The target is a histidine triad (HIT) family protein from Gammaproteobacteria.

Target sequence: MSAVDNCVFCKIVKGELPAVKLFEDADALAFMDVFPASVGHALVICRDHHANLLDMPDDGLAATAVVARRIAQAIMTALRPDGFQIRQFNGAAAGQTVFHYHVHIVPVHQGVGAPAHGRERSDPHVLEELAARIRAALA

Starting minibinder sequence: SLARRLRSTLRMIPQPTSDYQRAYILWAAPYVISKMEERERAGRAGRAERRALRRLRRRYRAYERRFPKNLSAPRR

A model of the two together, with the target as the first chain:
């Protein structure tokens, strides 16, 4: 069984696992993180399977970055956090847990912590409501 | 159809190969079950979909019993 066959993000891209989707095009897919580090934590992935930053082709990397910016703008509009972080981990020692290139968009509120990784499972109804607000704010 | 795609997704819930993949499946299964139950309550679930829902609930319970510590591990 190949790395692609065992990859949860590949399964989401193929429709074999569900996700609370925000946006997709030919190159990238954005969806809600189900173990959020903060309210509105989103992921943007390349649709093709590449392990991390060092494996990404230039055009895929650029396309994914543009989508990440669009999602961040929609989050700022819909949820009005005080700011956001872009996180991307390369290698298990650096905190990478899924070896399919992805960018975290982590909203930040002043005085509220945003740990490196979320530990609590999200309520799907809350995620769907947040996602509807974010989607409505996409340009 | 949406019903066919949901049922196909549920039938493809795999034996996990990593702790994260297992945790994601354990999030995904009740999410799909809830969606199918909503359709059933609204009268929009046909006979095949109701059977698929029963199978998924049984599989999820068996899977959950096998890995109960993993359901609580991410919270710590």
């Amino acid at each position: 069984m190949s790395a692609v066959d065992n990859c949860v993000f590949c399964k989401i891209v193929k429709g074999e696992l569900p996700a609370v989707k925000l946006f997709e095009d030919a190159d990238a897919l954005a969806f809600m993180d189900v173990f959020p580090a903060s309210v509105g934590h989103a992921l943007v992935i390349c649709r093709d399977h590449h392990a991390n930053l060092l494996d990404m082709p230039d055009d895929g990397l650029a396309a994914t970055a543009v989508v990440a910016r669009r999602i961040a703008q929609a989050i700022m509009t819909a949820l009005r956090p005080d700011g956001f972080q872009i996180r991307q981990f390369n290698g298990a020692a650096a905190g990478q847990t899924v070896f399919h290139y992805h960018v975290h968009i982590v909203p930040v509120h002043q005085g509220v912590g945003a740990p490196a990784h979320g530990r609590e499972r999200s309520d799907p109804h809350v995620l769907e409501e947040l996602a509807a607000r974010i989607r409505a704010a996409l340009a | 159809s949406l019903a066919r795609r949901l049922r196909s997704t549920l039938r493809m819930i795999p034996q996990p190969t990593s702790d994260y993949q297992r945790a994601y499946i354990l999030w995904a299964a009740p999410y799909v079950i809830s969606k199918m139950e909503e359709r059933e309550r609204a009268g929009r679930a046909g006979r095949a979909e109701r059977r698929a829902l029963r199978r998924l609930r049984r599989r999820y319970r068996a899977y959950e019993r096998r890995f109960p510590k993993n359901l609580s591990a991410p919270r710590r």

All the structures and effects on binding described here are computed predictions, not laboratory measurements.

Given Pro74Leu in the first round, the variant is expected to bind about as well as the starting design, our initial baseline. Pro74, in the binder's C-terminal loop, rests against target Phe35 and Arg119, whereas leucine finds no lasting partner. Those proline contacts seem dispensable here.

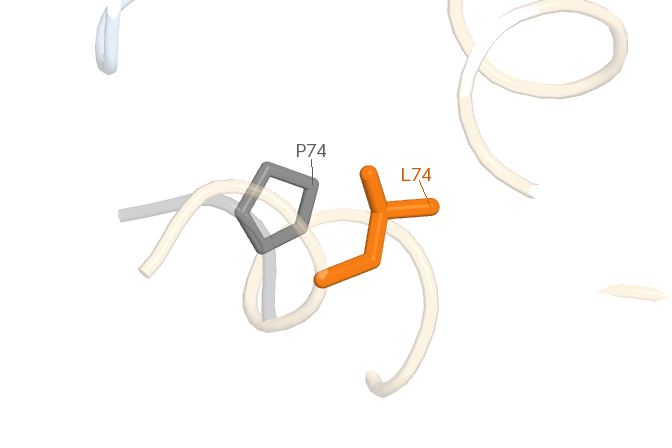
Pro74Leu, with the old binder laid onto the new pose, the old side chain gray and the new one orange; target residues, otherwise blue, are too distant to appear. These views use one predicted model apiece and draw its polar contacts as dashes; the text goes by what most predictions agree on, which may be fewer bonds.

For Tyr31Glu, the predicted verdict is a greatly impaired binder. Tyr31, on helix 2, lies against target Pro18, Val20 and Pro124 and hydrogen-bonds to Glu128. With glutamate, the binder cannot be placed reliably. Losing the ring probably costs that packing, and a negative charge beside Glu128 may add repulsion.

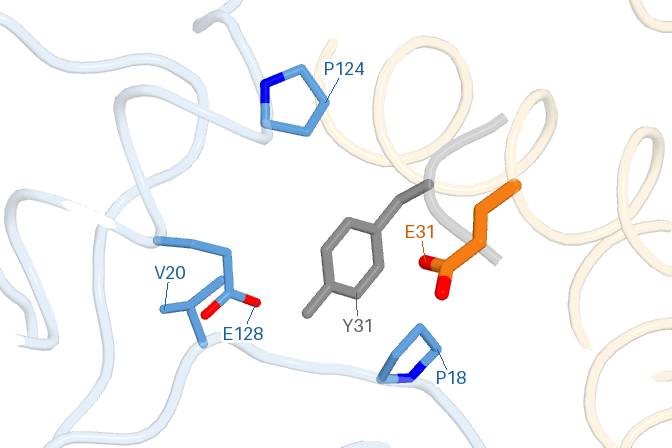
Tyr31Glu with target Pro18, Val20, Pro124 and Glu128.

The computed effect of Lys35His on binding is strongly negative. Lys35, a turn further along helix 2, forms a salt bridge with target Glu128, while the variant's pose is uncertain. Histidine, shorter and mostly uncharged, presumably cannot sustain that pairing.

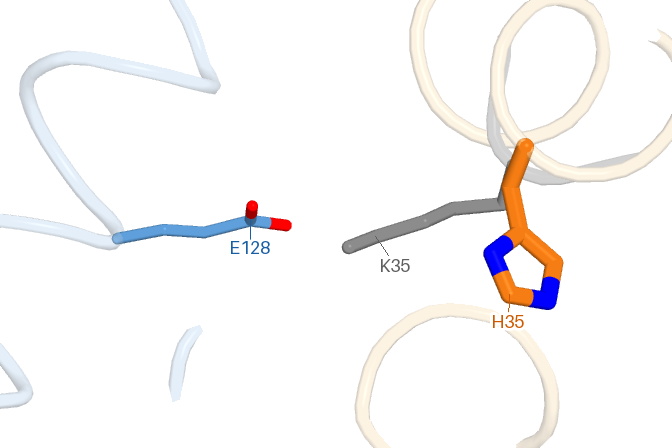
Lys35His with target Glu128, the variant laid onto the earlier pose.

With Leu71Phe, the design is expected roughly to equal the baseline. This loop leucine only grazes target Arg121, and phenylalanine settles against nothing. New contacts elsewhere, including binder Ala73 and Arg76 with target Phe35, bring no net benefit.

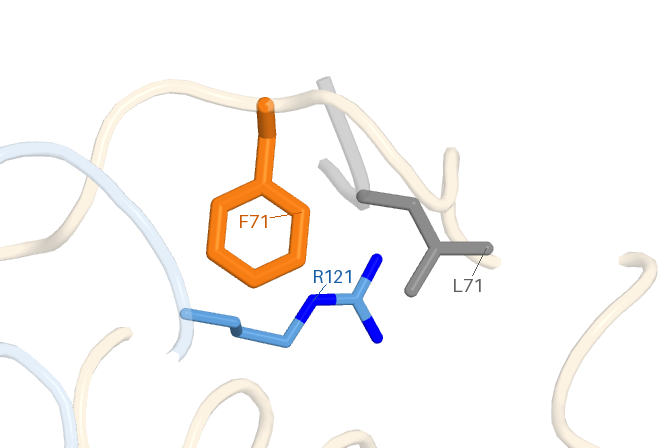
Leu71Phe with target Arg121.

Pairing Tyr20Leu with Pro74Val yields a weaker predicted binder. Tyr20 on helix 2 normally meets target Val98, and Pro74 meets target Phe35 and Arg119; the variant has no trustworthy pose. The earlier tolerance of leucine at 74 casts suspicion on Tyr20Leu, but this round does not separate them.

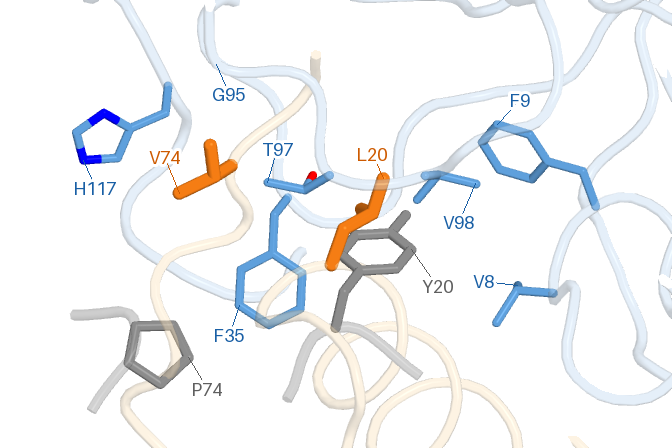
Tyr20Leu and Pro74Val with target residues including Val8, Phe35, Val98 and His117.

The modelled effect of Tyr20Gln together with Tyr31Lys is strongly negative. Helix 2 loses both the ring against target Val98 and the ring against target Pro18 and Pro124, and the binder's placement becomes doubtful. Flexible polar side chains are probably poor substitutes on these nonpolar surfaces, though neither change can be blamed individually.

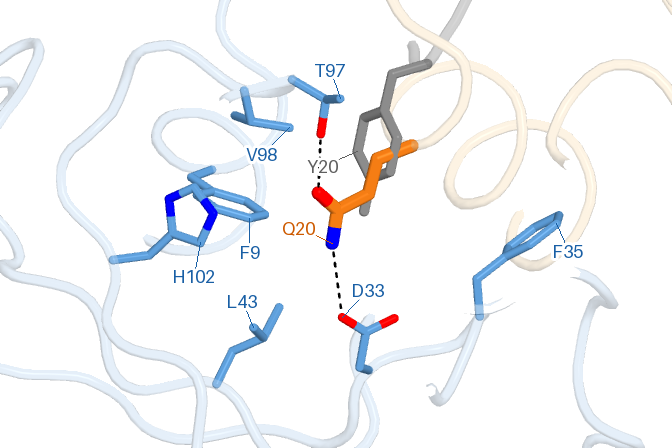
Tyr20Gln with target residues including Phe9, Phe35 and Val98.

Given Arg75Leu, the variant is expected to surpass the baseline in binding. Arg75, in the C-terminal loop, has no stable partner. Leucine nestles among target Phe9, Leu43, Val98, His102 and His104, and its backbone hydrogen-bonds to His104. Its neighbours engage too: the Pro74 backbone bonds to target Thr97, and Arg76 lies along target Gly95 and Gln96. This largely hydrophobic pocket plausibly suits a compact aliphatic group better than a long charged one. The variant becomes the baseline.

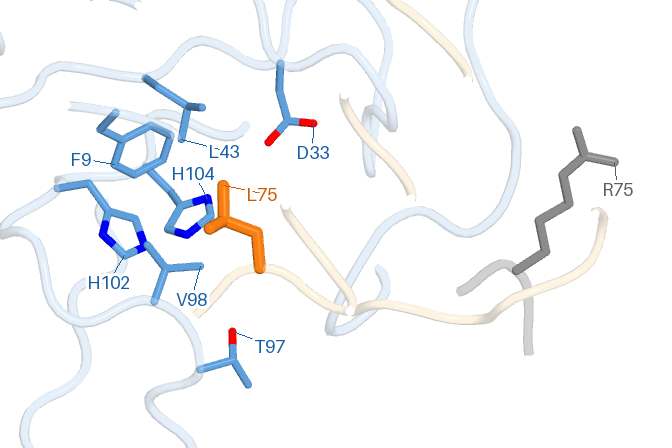
Arg75Leu, the old binder laid onto the new pose, with target residues including Phe9, Leu43, Val98, His102 and His104.

For Gln21Leu with Leu26His, both on helix 2, the predicted verdict is an improved binder. Gln21 touches target Val8 and hydrogen-bonds to its backbone; leucine trades that bond for broader packing against Asn6, Val8 and Lys11. Position 26 loses its backbone hydrogen bond to target Arg121, which histidine merely brushes, while binder Trp27 gains contact with target Leu127. The wider packing may explain the gain, but neither change is tested alone. Both carry forward into the baseline.

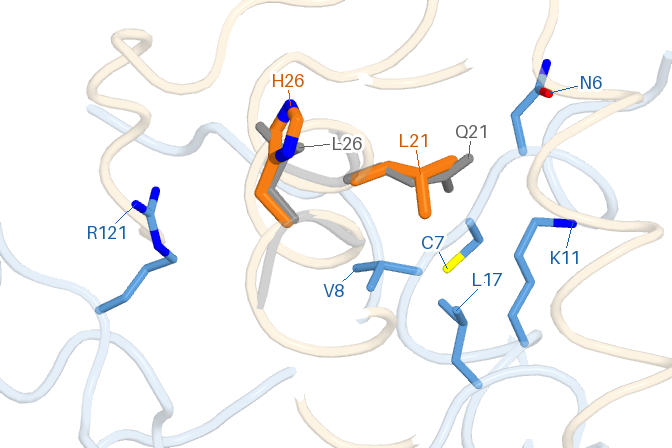
Gln21Leu and Leu26His with target residues including Asn6, Val8, Lys11 and Arg121.

The predicted effect of Tyr31Arg on binding is negative. Arginine replaces the hydrogen bond to target Glu128 with a salt bridge and still reaches Pro124, but leaves Pro18. Binder Leu2 and Lys69 also lose packing with target Leu17 and Arg121, respectively. Even a complementary charge apparently cannot make up for the aromatic ring.

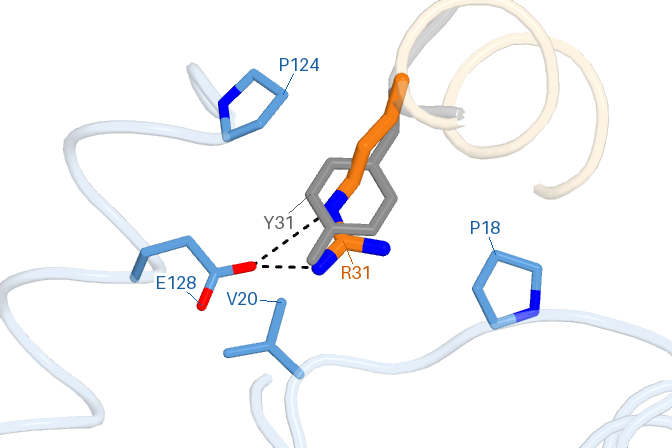
Tyr31Arg with target Pro18, Val20, Pro124 and Glu128.

Given Leu71Gly and Ser72Val, the variant is expected to fall short of the baseline. These loop positions start almost free, with Ser72 just skimming target His117. Now the Gly71 backbone bonds to target Arg121, and Val72 lies against target Phe35 and Arg119 through Arg121. However, binder Tyr20 loses target Val8 and Phe35, and binder Leu2 loses target Leu17. The loop may gain its hold at the helices' expense.

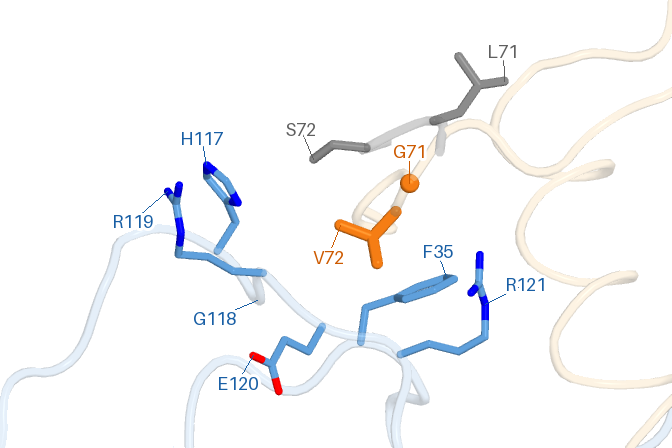
Leu71Gly and Ser72Val with target Phe35 and His117 through Arg121.

His26Glu comes out as an impaired binder in the prediction. A glancing contact between helix 2 and target Arg121 becomes a salt bridge, which looks attractive locally. Other contacts shift both ways: binder Thr9 gains a bond to the backbone of target Glu16, while binder Leu2, Arg5 and Tyr20 lose packing with target Leu17, Glu16 and Val8, respectively. Those losses may outweigh an exposed ion pair.

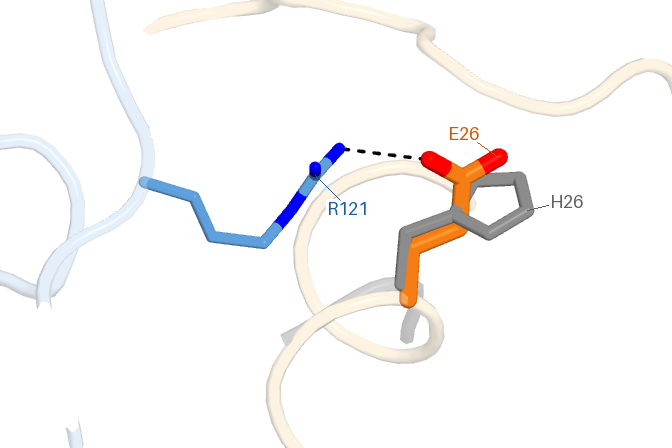
His26Glu with target Arg121.

The computed effect of Tyr20Asp with Tyr31Arg is strongly negative. Arg31 again pairs with target Glu128 and abandons Pro18. Binder Tyr20 spans target Val8, Phe35 and Val98, but aspartate retains only Val98. Since Tyr31Arg alone does less harm, the extra damage likely comes from putting a short, charged group on this hydrophobic patch.

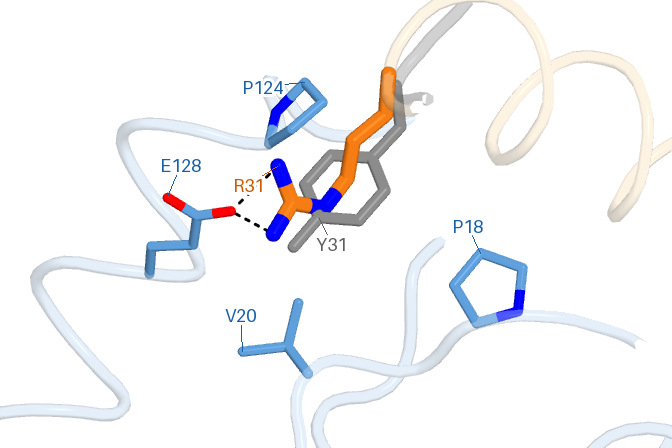
Tyr31Arg in the double variant, with target Pro18, Val20, Pro124 and Glu128.

With Glu37Arg and Leu71Gly, binding is expected to be about level with the baseline. Neither position 37 on helix 2 nor position 71 in the loop holds the target, before or after. Glycine's tolerance here suggests that the earlier loop penalty involves Ser72Val. Binder Leu2 again loses target Leu17, so that contact alone probably matters little.

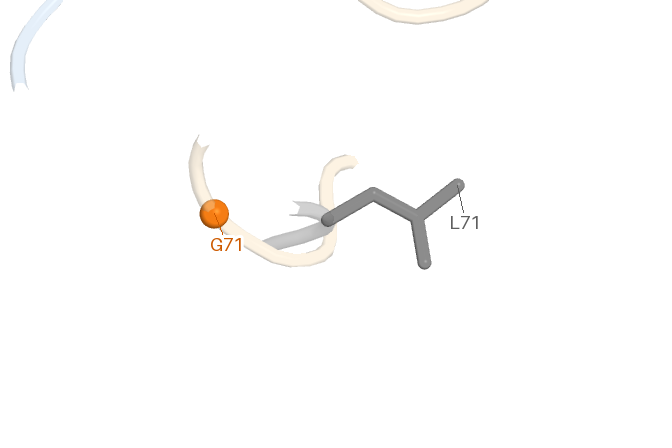
Leu71Gly, with no target residue near enough to draw.

For Thr17Lys, the predicted verdict is an essentially equivalent binder. Threonine, in the loop before helix 2, makes no persistent contact. Lysine reaches target Asn6, and binder Ile13 picks up target Lys11, while binder Leu2 slips off target Leu17. These exchanges seem peripheral, and the baseline stays.

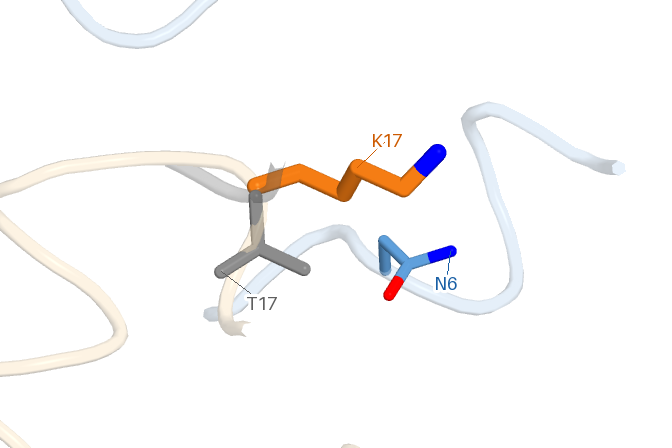
Thr17Lys with target Asn6.

The modelled effect of Tyr24Gln on binding is strongly negative. Tyr24, on helix 2, sits among target Val8, Ile12, Leu17 and Val34 and hydrogen-bonds to the backbone of Pro18. Glutamine keeps only Val8 and Leu17, and binder Tyr20 also loses target Phe35. The site seems to need both the ring's bulk and a well-placed polar tip.

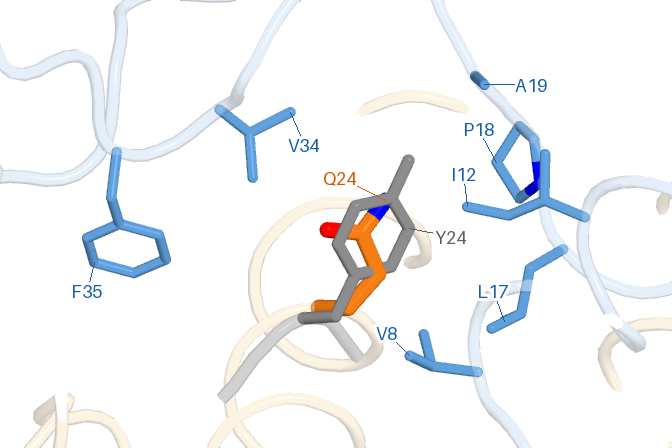
Tyr24Gln with target residues including Val8, Ile12, Leu17, Pro18 and Val34.

Given Arg5Gln and Ile25Leu, the variant is expected roughly to match the baseline. On helix 1, Arg5 lies against target Gly15 and Glu16 and bonds to the Gly15 backbone; glutamine instead meets Leu17 and Pro18. Position 25 on helix 2 only brushes target Leu17 either way. Helix 1 gains and loses other contacts, apparently evenly, and neither change is kept.

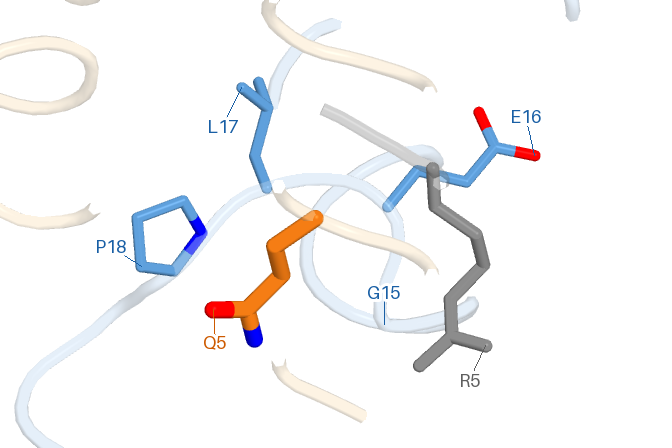
Arg5Gln with target Gly15, Glu16, Leu17 and Pro18.

The best design overall carries Gln21Leu, Leu26His and Arg75Leu. It is predicted to bind far better than the start, with a confidently modelled interface.

Final sequence: SLARRLRSTLRMIPQPTSDYLRAYIHWAAPYVISKMEERERAGRAGRAERRALRRLRRRYRAYERRFPKNLSAPLR

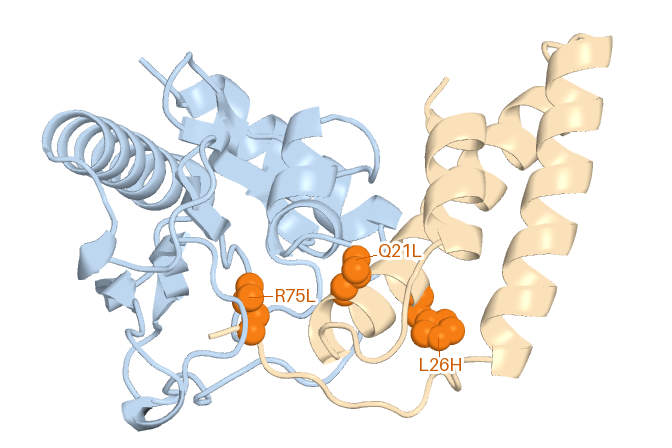
The whole final complex, target pale blue and binder pale orange, with the side chains changed by Gln21Leu, Leu26His and Arg75Leu as orange spheres.

The predictions favor an aromatic face on the binder's helix 2: Tyr20 across target Val8, Phe35 and Val98; Tyr24 in the hydrophobic site around target Ile12 and Val34; and Tyr31 against target Pro18 and Pro124. They also favor a long, positive side chain at binder position 35, opposite target Glu128. Binder Trp27 makes extensive contact around target Val20, Val34 and Leu127, though no round tests it. In the binder's tail, they favor a nonpolar residue such as Leu75 to fill the pocket by target His102 and His104. Binder Leu21 and His26 are supported as a pair.

The predictions argue against replacing those tyrosines with polar or charged residues, putting histidine at 35, or chasing salt bridges and loop contacts that displace helix packing. Binder positions 5, 17, 25, 37 and 71 look more forgiving, but the substitutions tried there offer no predicted gain.